# Side-chain changes in a minibinder modelled against a Pseudomonas ParB N-terminal domain-containing protein

The target was a ParB N-terminal domain-containing protein from Pseudomonas, and the sequence used may represent a single domain.

Target sequence: MWNGLLAEGCYENNSITLLSPDLLLPTEQYIEERVVQVAHEITQEGFWLHPILVERDSWVIMDGHHRREFARRHLLRVVPCLMLDYSQVELKSRQAGVDVTAHEIIRRGLQGRPYPPKTTRHTVCSSLTVKCRYALADLVR

Starting binder, 70 residues: MEKSVAERFSEAYDELKEEYGPEELREIIIEKFEEFMEEAKEAGESEEELNLLRRAFRDALQSIEEWARQ

Here is the predicted structure of the unmutated complex.
Amino acid sequence: MWNGLLAEGCYENNSITLLSPDLLLPTEQYIEERVVQVAHEITQEGFWLHPILVERDSWVIMDGHHRREFARRHLLRVVPCLMLDYSQVELKSRQAGVDVTAHEIIRRGLQGRPYPPKTTRHTVCSSLTVKCRYALADLVR
Amino acid sequence: MEKSVAERFSEAYDELKEEYGPEELREIIIEKFEEFMEEAKEAGESEEELNLLRRAFRDALQSIEEWARQ
């Protein structure tokens, strides 16, 4: 069924916010192997290029759980977050026969009951730019 | 000197934890957080004040999690 929230139209929002990774509430469990891969990619690049997708009111993570964990392990002071509401994303389940909803995702984040890995997929509308460029050195201090 | 929305939330948490165990308290405090956020936004509180409320909620969650492990 088409999500009526997408009918409002998706367009770019300039709402990048720098937040402590400890303030973000995960909604999906991370995979250790992926955290290590992400750490290598960001460290080798020297720049943070993909903001964490964050629900504007609750600060639950929509996407970026592995980058958040990298930031925690490397003691980054802040991480770039794109602040969104669910009208700006297409939400799909990655598990056949399992429905996911914005409400349940937010509830799980608030309850500290994240989904297993690879449960949800959030896709920002094609009109939104989901890239940034922050020097890693600036995020540490 | 008026109490901030975050201070009022923390006081509500302190009162509620005397009445409920950790599992039930978590659900109640989630409802309170949502209520306080809605009221604060309707009152036009600054984003700084809303962030303090979000942080206070995070502190309450940590307190509940530690309690549940005892």
């Amino acid at each position: 069924m088409w999500n009526g929230l997408l009918a409002e139209g998706c367009y770019e929002n300039n709402s990048i916010t720098l937040l402590s990774p400890d303030l973000l509430l995960p909604t999906e469990q991370y995979i250790e192997e992926r955290v290590v891969q992400v750490a290598h990619e960001i460290t080798q690049e020297g720049f943070w290029l993909h903001p964490i997708l964050v629900e504007r009111d609750s600060w639950v993570i929509m996407d970026g759980h592995h980058r958040r964990e990298f930031a925690r392990r490397h003691l980054l002071r802040v991480v770039p977050c794109l602040m969104l509401d669910y009208s700006q994303v297409e939400l799909k389940s990655r598990q056949a026969g399992v429905d996911v909803t914005a409400h349940e995702i937010i509830r799980r984040g608030l309850q500290g009951r994240p989904y297993p890995p690879k449960t949800t997929r959030h896709t920002v509308c094609s009109s939104l730019t989901v890239k940034c460029r922050y020097a890693l050195a600036d995020l540490v201090r | 000197m008026e109490k901030s929305v975050a201070e009022r939330f923390s006081e509500a948490y302190d009162e509620l934890k005397e009445e409920y165990g950790p599992e039930e308290l978590r659900e109640i405090i989630i409802e309170k957080f949502e209520e306080f956020m809605e009221e604060a936004k309707e009152a036009g509180e600054s984003e700084e004040e809303l962030n303090l409320l979000r942080r206070a909620f995070r502190d309450a969650l940590q307190s509940i999690e530690e309690w549940a492990r005892q």

The site on the target comprised the helical residues Leu23, Ile106, Arg107, Leu110 and Gln111, together with the loop residues Leu25, Arg56, Asp57, Ser58 and Trp59. The binder faced it with helices 2 and 3. All structures and outcomes described here were computed, and none was measured experimentally. Each variant was compared with its parent, the best design up to that point.

## Helix 3 and the target loop around Asp57

The first variant combined Asn51Gln, Arg54His and Arg58Gln in binder helix 3, and predicted affinity decreased sharply. In the parent, Asn51 lay against target Trp59. Arg54 formed a salt bridge with target Asp57, hydrogen-bonded to the backbone of Arg56 and Asp57, and rested on Trp59. Arg58 reached the target's Asp22 backbone and Leu25, close to the like charge of Arg68. The variant could not be placed reliably, and no one change could be blamed.

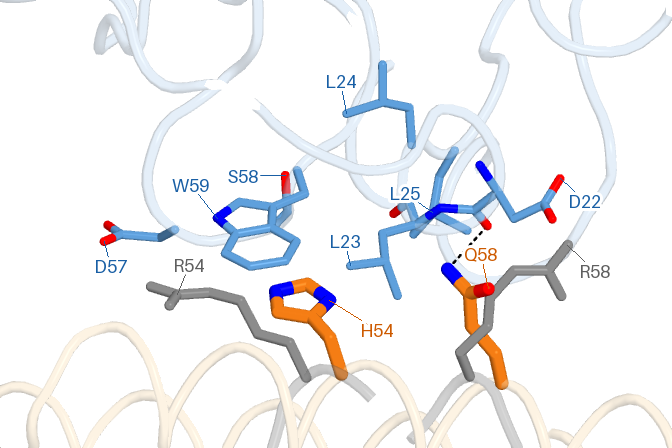
Arg58Gln and Arg54His near target Asp22, Leu25, Asp57 and Trp59, with old side chains in gray, new ones in orange and target residues in blue. Here and below, any dashes link polar atoms that lie close in one sampled model; only those that persist from model to model count as bonds in the text.

Arg54Leu alone caused a large predicted loss. Again, no dependable binding mode emerged. Leucine is nonpolar and cannot reproduce the salt bridge to target Asp57 or the hydrogen bonds to the loop backbone, which suggested that these interactions anchored the binder.

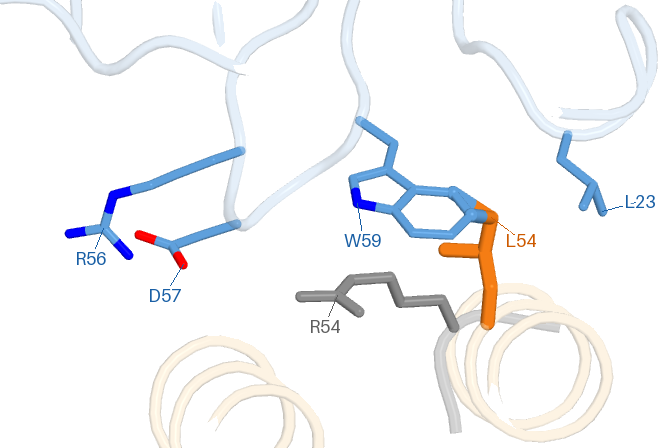
Arg54Leu beside target Arg56, Asp57 and Trp59.

## Helix 2 and the polar edges of the site

With Glu27His, in helix 2, the modelled interface deteriorated. The glutamate had formed a salt bridge with target Arg107 and a hydrogen bond with Gln111, whereas histidine made no persistent contact. Binder Asn51 and Arg55 also left target Trp59 and Leu23, respectively. A carboxylate probably suited this position because it could serve both polar partners at once.

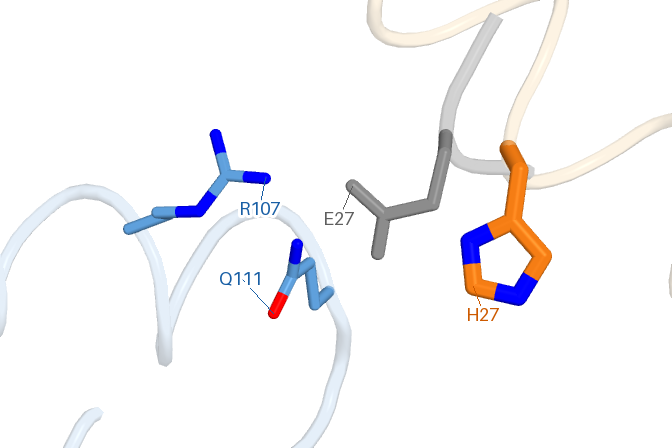
Glu27His with target Arg107 and Gln111.

Lys41Tyr, farther along helix 2, made the design less likely to bind, by the model. The lysine's salt bridge with target Asp57 gave way to a hydrogen bond and packing from tyrosine, while binder Arg55 shifted from target Leu23 to Trp59. A neutral ring appeared to be a poor substitute for a positive charge beside this aspartate.

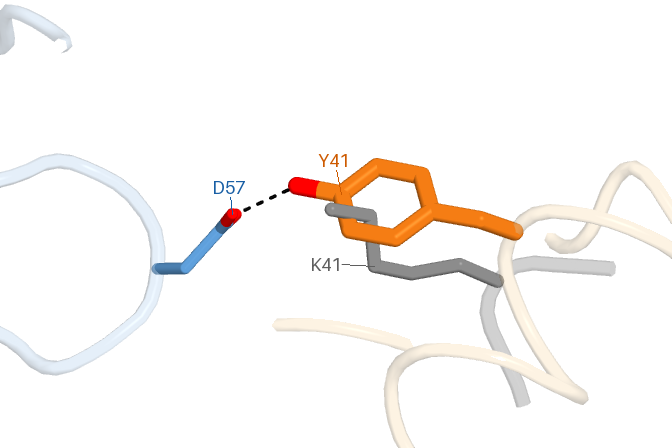
Lys41Tyr next to target Asp57.

## The binder's N terminus

Met1Ser increased predicted affinity, and this variant became the parent. Neither residue in the terminal loop made lasting contact with the target, and binder Arg55 lost its contact with target Leu23. The contacts did not explain the gain.

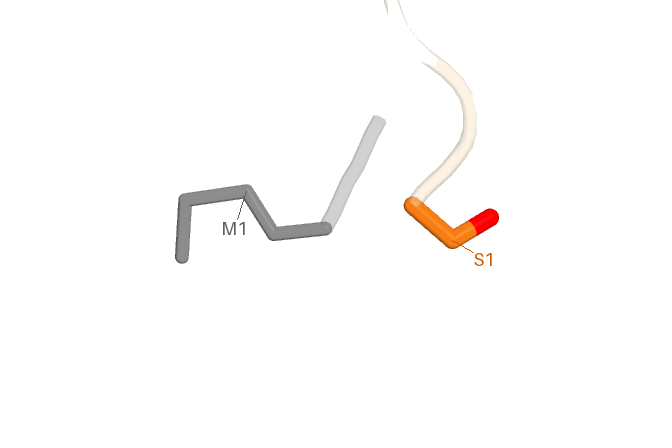
Met1Ser, with no target residue near enough to be drawn.

## The Leu110–Gln111 and Leu23–Trp59 surfaces

A predicted loss followed Arg26Leu in helix 2. Arginine had lain along target Gln111 and hydrogen-bonded to the backbone of Leu110 and Gln111, but leucine only grazed these residues. Binder Glu27 also stopped packing against Gln111, although Phe33 gained contact with Leu110. The position seemed to need a long side chain able to donate hydrogen bonds to backbone carbonyls.

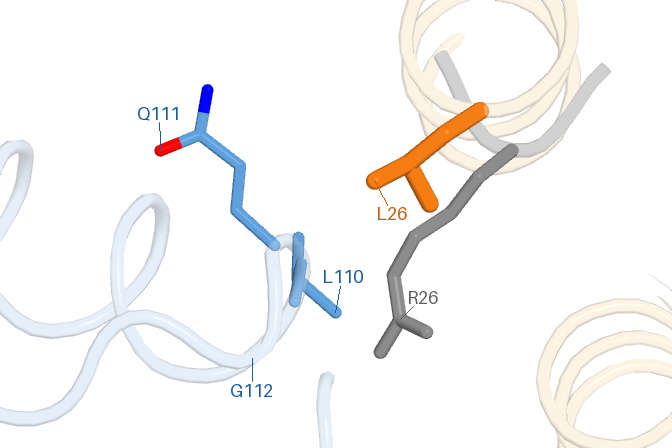
Arg26Leu near target Leu110, Gln111 and Gly112.

When Ile30Ala in helix 2 was combined with Arg54Ala and Arg58Val in helix 3, the modelled interface deteriorated severely. In the parent, Ile30 had covered target Leu110 and Gln111, Arg54 had held the Asp57 loop, and Arg58 had lain across Leu23, Leu25 and Trp59. The variant settled elsewhere on the target, with Ala54 against Leu136 and Ala137, Val58 against Phe70 and His74, and Ala30 brushing Leu75 and Arg141. Shortening these side chains together presumably removed too much of what specified the original site.

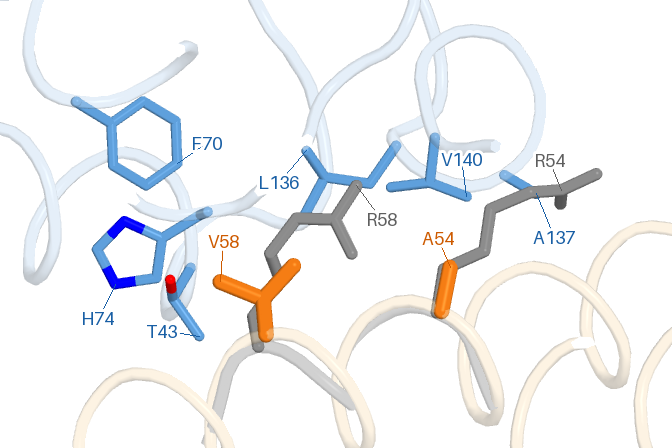
Arg58Val and Arg54Ala, with the old binder laid onto the new pose, near target Phe70, His74, Leu136 and Ala137.

Glu31Asp in helix 2, with Arg55Leu and Arg58His in helix 3, gave a predicted gain, and all three were carried forward. Asp31 formed a salt bridge with target Arg107, which the glutamate had scarcely reached. Leu55 contacted both Leu23 and Trp59 of the target, where arginine had met only Trp59. His58 preserved the packing against Leu23, Leu25 and Trp59 and the hydrogen bond to the Leu23 backbone, but not that to the Ser58 backbone. Binder Ile30 gained contact with Arg107, and Asn51 left Trp59. Better charge pairing and better coverage of a hydrophobic patch were both plausible causes, but could not be separated.

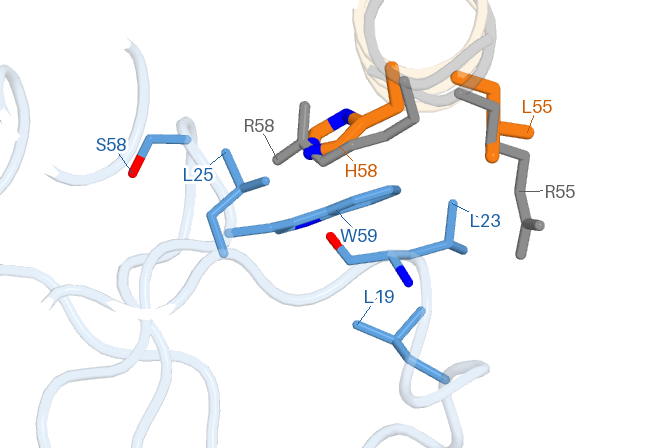
Arg58His and Arg55Leu with target Leu23, Leu25, Ser58 and Trp59.

The modelled interface improved with Glu34Phe in helix 2, which passed into the new parent. The change exchanged a salt bridge to target Arg107 for aromatic packing against Leu110. Binder Phe33 came to rest against target Asp57, while Ile30 left Gln111, and Arg26 and Arg54 lost hydrogen bonds to the Leu110 and Asp57 backbones, respectively. With binder Glu27 and Asp31 already pairing with Arg107, covering the leucine was probably worth more than a further acid.

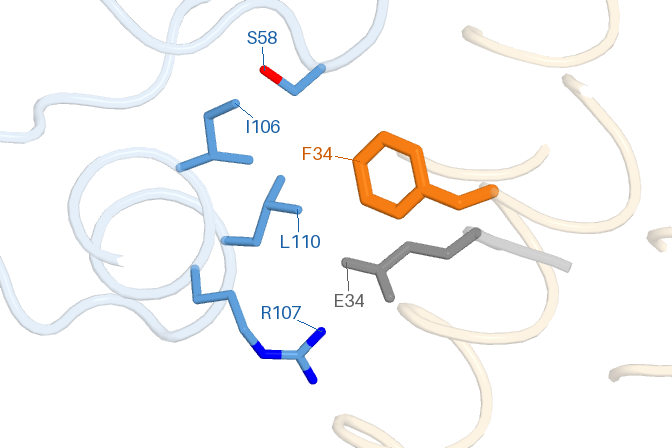
Glu34Phe among target Ile106, Arg107 and Leu110.

His58Glu, in helix 3, decreased predicted affinity steeply. In this parent, histidine lay against target Leu25 and Trp59 and hydrogen-bonded to the Ser58 backbone; with glutamate, the binder's placement became uncertain. Arginine and histidine can both donate hydrogen bonds and present a flat face to nonpolar groups. A carboxylate does neither, and may also have been repelled by target Asp22 and Asp57.

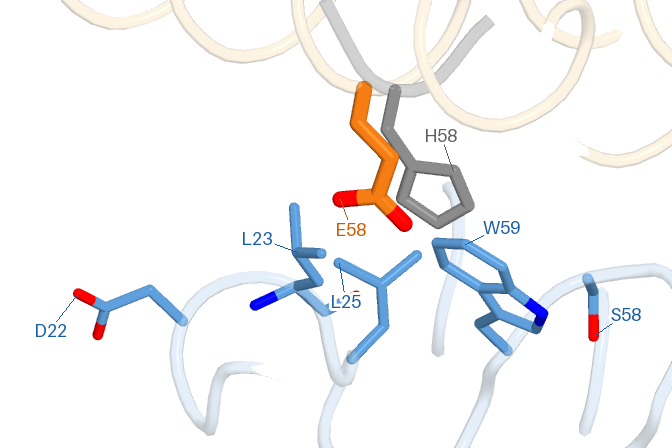
His58Glu near target Asp22, Leu25, Ser58 and Trp59.

Leu61Phe, also in helix 3, made binding far less likely, by the model. Leucine had only skimmed target Leu25 and Leu110, whereas phenylalanine pressed against Gln111. Binder Ile30 and Phe34 gained contacts with target Gln111 and Ile106, respectively, but Phe33 and Met37 lost Asp57, and His58 lost Leu25. The larger ring may have tipped the binder toward the Gln111 helix and away from the loops.

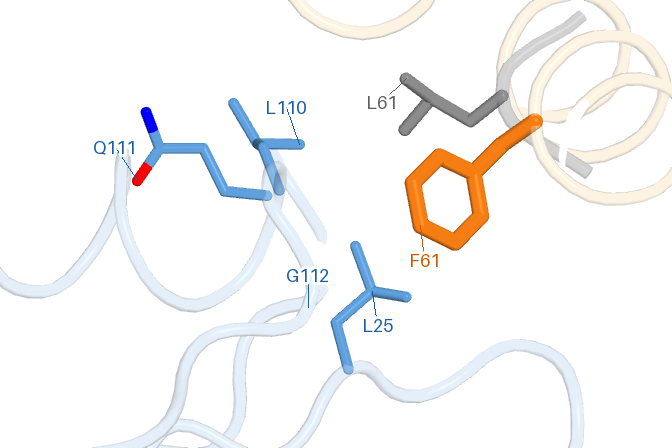
Leu61Phe with target Leu25, Leu110 and Gln111.

## Both helices across the site

A large predicted loss accompanied Phe33Met and Phe34Tyr in helix 2 together with Arg54His in helix 3. The parent's phenylalanines had contacted target Asp57 and Leu110, respectively, and its Arg54 had paired with Asp57. No reliable complex was obtained for the variant. Removal of the arginine could have been sufficient, given the result for Arg54Leu, so little could be inferred about the other changes.

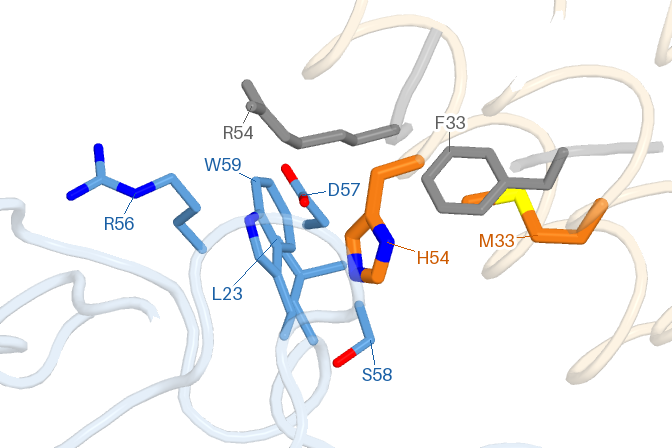
Arg54His and Phe33Met near target Arg56, Asp57 and Trp59.

For the variant carrying Glu27Gln, Phe34Tyr and Arg54Ile, predicted affinity again decreased sharply. Gln27 kept the hydrogen bond to target Gln111 but lacked the salt bridge to Arg107. Ile54 still lay against target Asp57 and Trp59, without the salt bridge or the hydrogen bond to the Arg56 backbone, and Tyr34 met Leu110 as phenylalanine had. Binder Phe33 left Asp57, while Asn51 regained Trp59 and His58 regained its hydrogen bond to the Leu23 backbone. Although the changes were not isolated, the result suggested that packing could not replace the charge pairs.

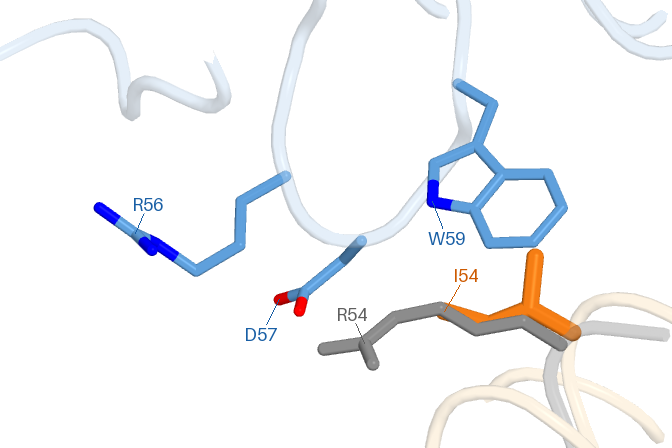
Arg54Ile against target Arg56, Asp57 and Trp59.

## The interface rim and surrounding positions

Arg26Lys left predicted affinity essentially unchanged, and the parent was retained. By this stage, the arginine in helix 2 simply lay against target Gln111; lysine did the same and added a hydrogen bond to its backbone. Together with the leucine result, this suggested that either long, basic side chain could serve here.

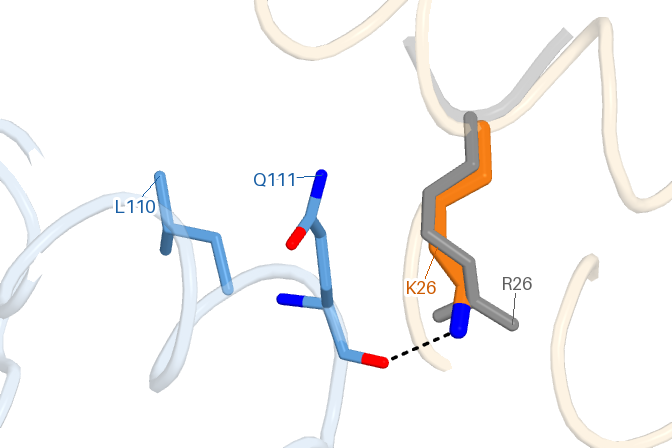
Arg26Lys beside target Leu110 and Gln111.

The modelled interface was about as good with Met37Leu as without it, so the change was not adopted. Both side chains extended from helix 2 to contact target Asp57, and in the variant binder Arg54 recovered its hydrogen bond to the Asp57 backbone. Nonpolar residues of similar size appeared interchangeable at this position.

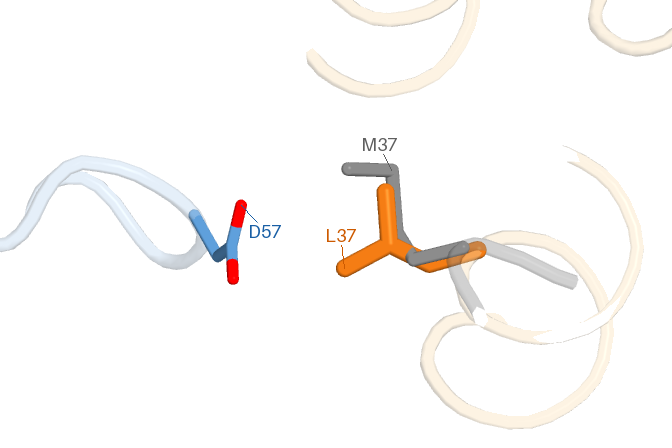
Met37Leu with target Asp57.

Ser63Lys, in helix 3, produced no clear predicted gain or loss and was not kept. Neither residue engaged the target consistently, so the added charge probably had no partner across the interface.

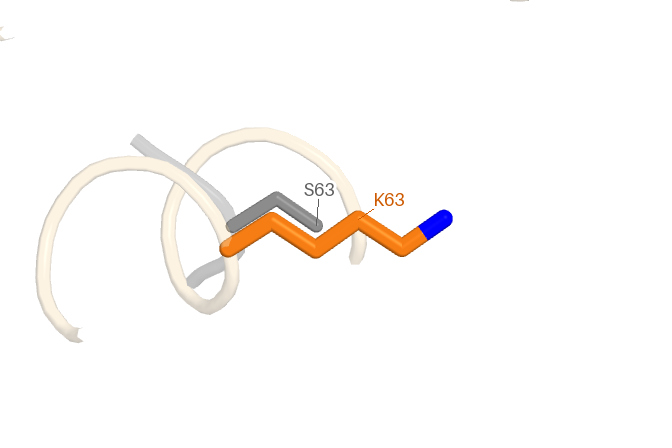
Ser63Lys, with no target residue within drawing range.

Asp31Leu, Met37Asp and Lys41Gly, all in helix 2, together made the design much less likely to bind, by the model. In the parent, Asp31 had paired with target Arg107, while Met37 contacted Asp57 and Lys41 paired with it. The variant had no well-defined placement. It removed the charges behind those salt bridges, put an acid next to Asp57 and introduced a glycine that could weaken the helix; any of these might have contributed.

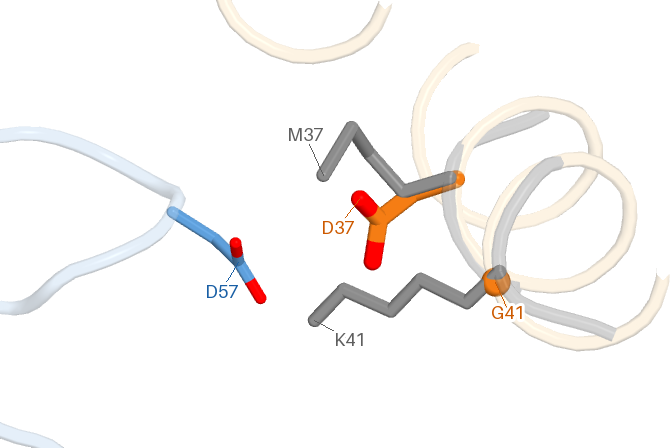
Met37Asp and Lys41Gly near target Asp57, with the variant laid onto the parent's pose.

## The resulting design and the requirements of the site

The best design overall carried Met1Ser, Glu31Asp, Glu34Phe, Arg55Leu and Arg58His. Its interface was modelled with confidence, and its predicted affinity was far higher than that of the starting binder.

Final binder: SEKSVAERFSEAYDELKEEYGPEELREIIIDKFFEFMEEAKEAGESEEELNLLRLAFHDALQSIEEWARQ

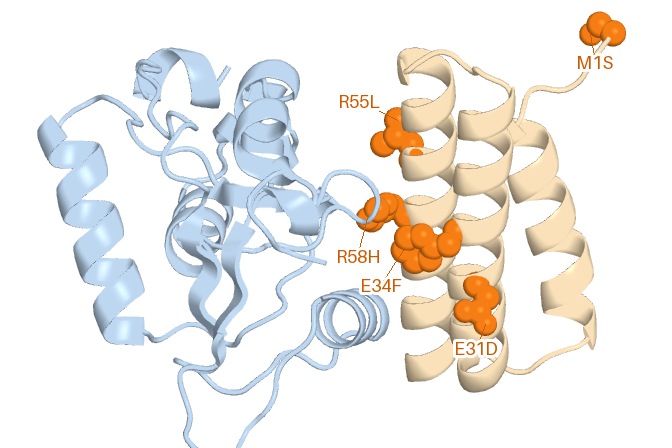
The final complex, with the target in pale blue, the binder in pale orange and side chains that differ from the start as orange spheres.

The predictions favored complementary charges on both sides of a nonpolar center. Target Asp57 was best met by binder Arg54 and Lys41, and every variant lacking Arg54 showed a large predicted loss. Target Arg107 was matched by Glu27 and Asp31, although the latter was never changed alone. Near target Gln111, position 26 called for a long, basic side chain, either arginine or lysine.

Between these polar contacts, the predictions favored phenylalanine at binder position 34, covering target Leu110 alongside Ile30 and Phe57. The target's Leu23, Leu25 and Trp59 patch was well served by Leu55 and by a flat hydrogen-bond donor such as histidine at position 58. Position 37 accepted methionine or leucine. The changes to avoid, by the model, were neutral replacements for the charges at positions 26, 27, 41 and 54, an acid at position 58 and a bulky ring at position 61.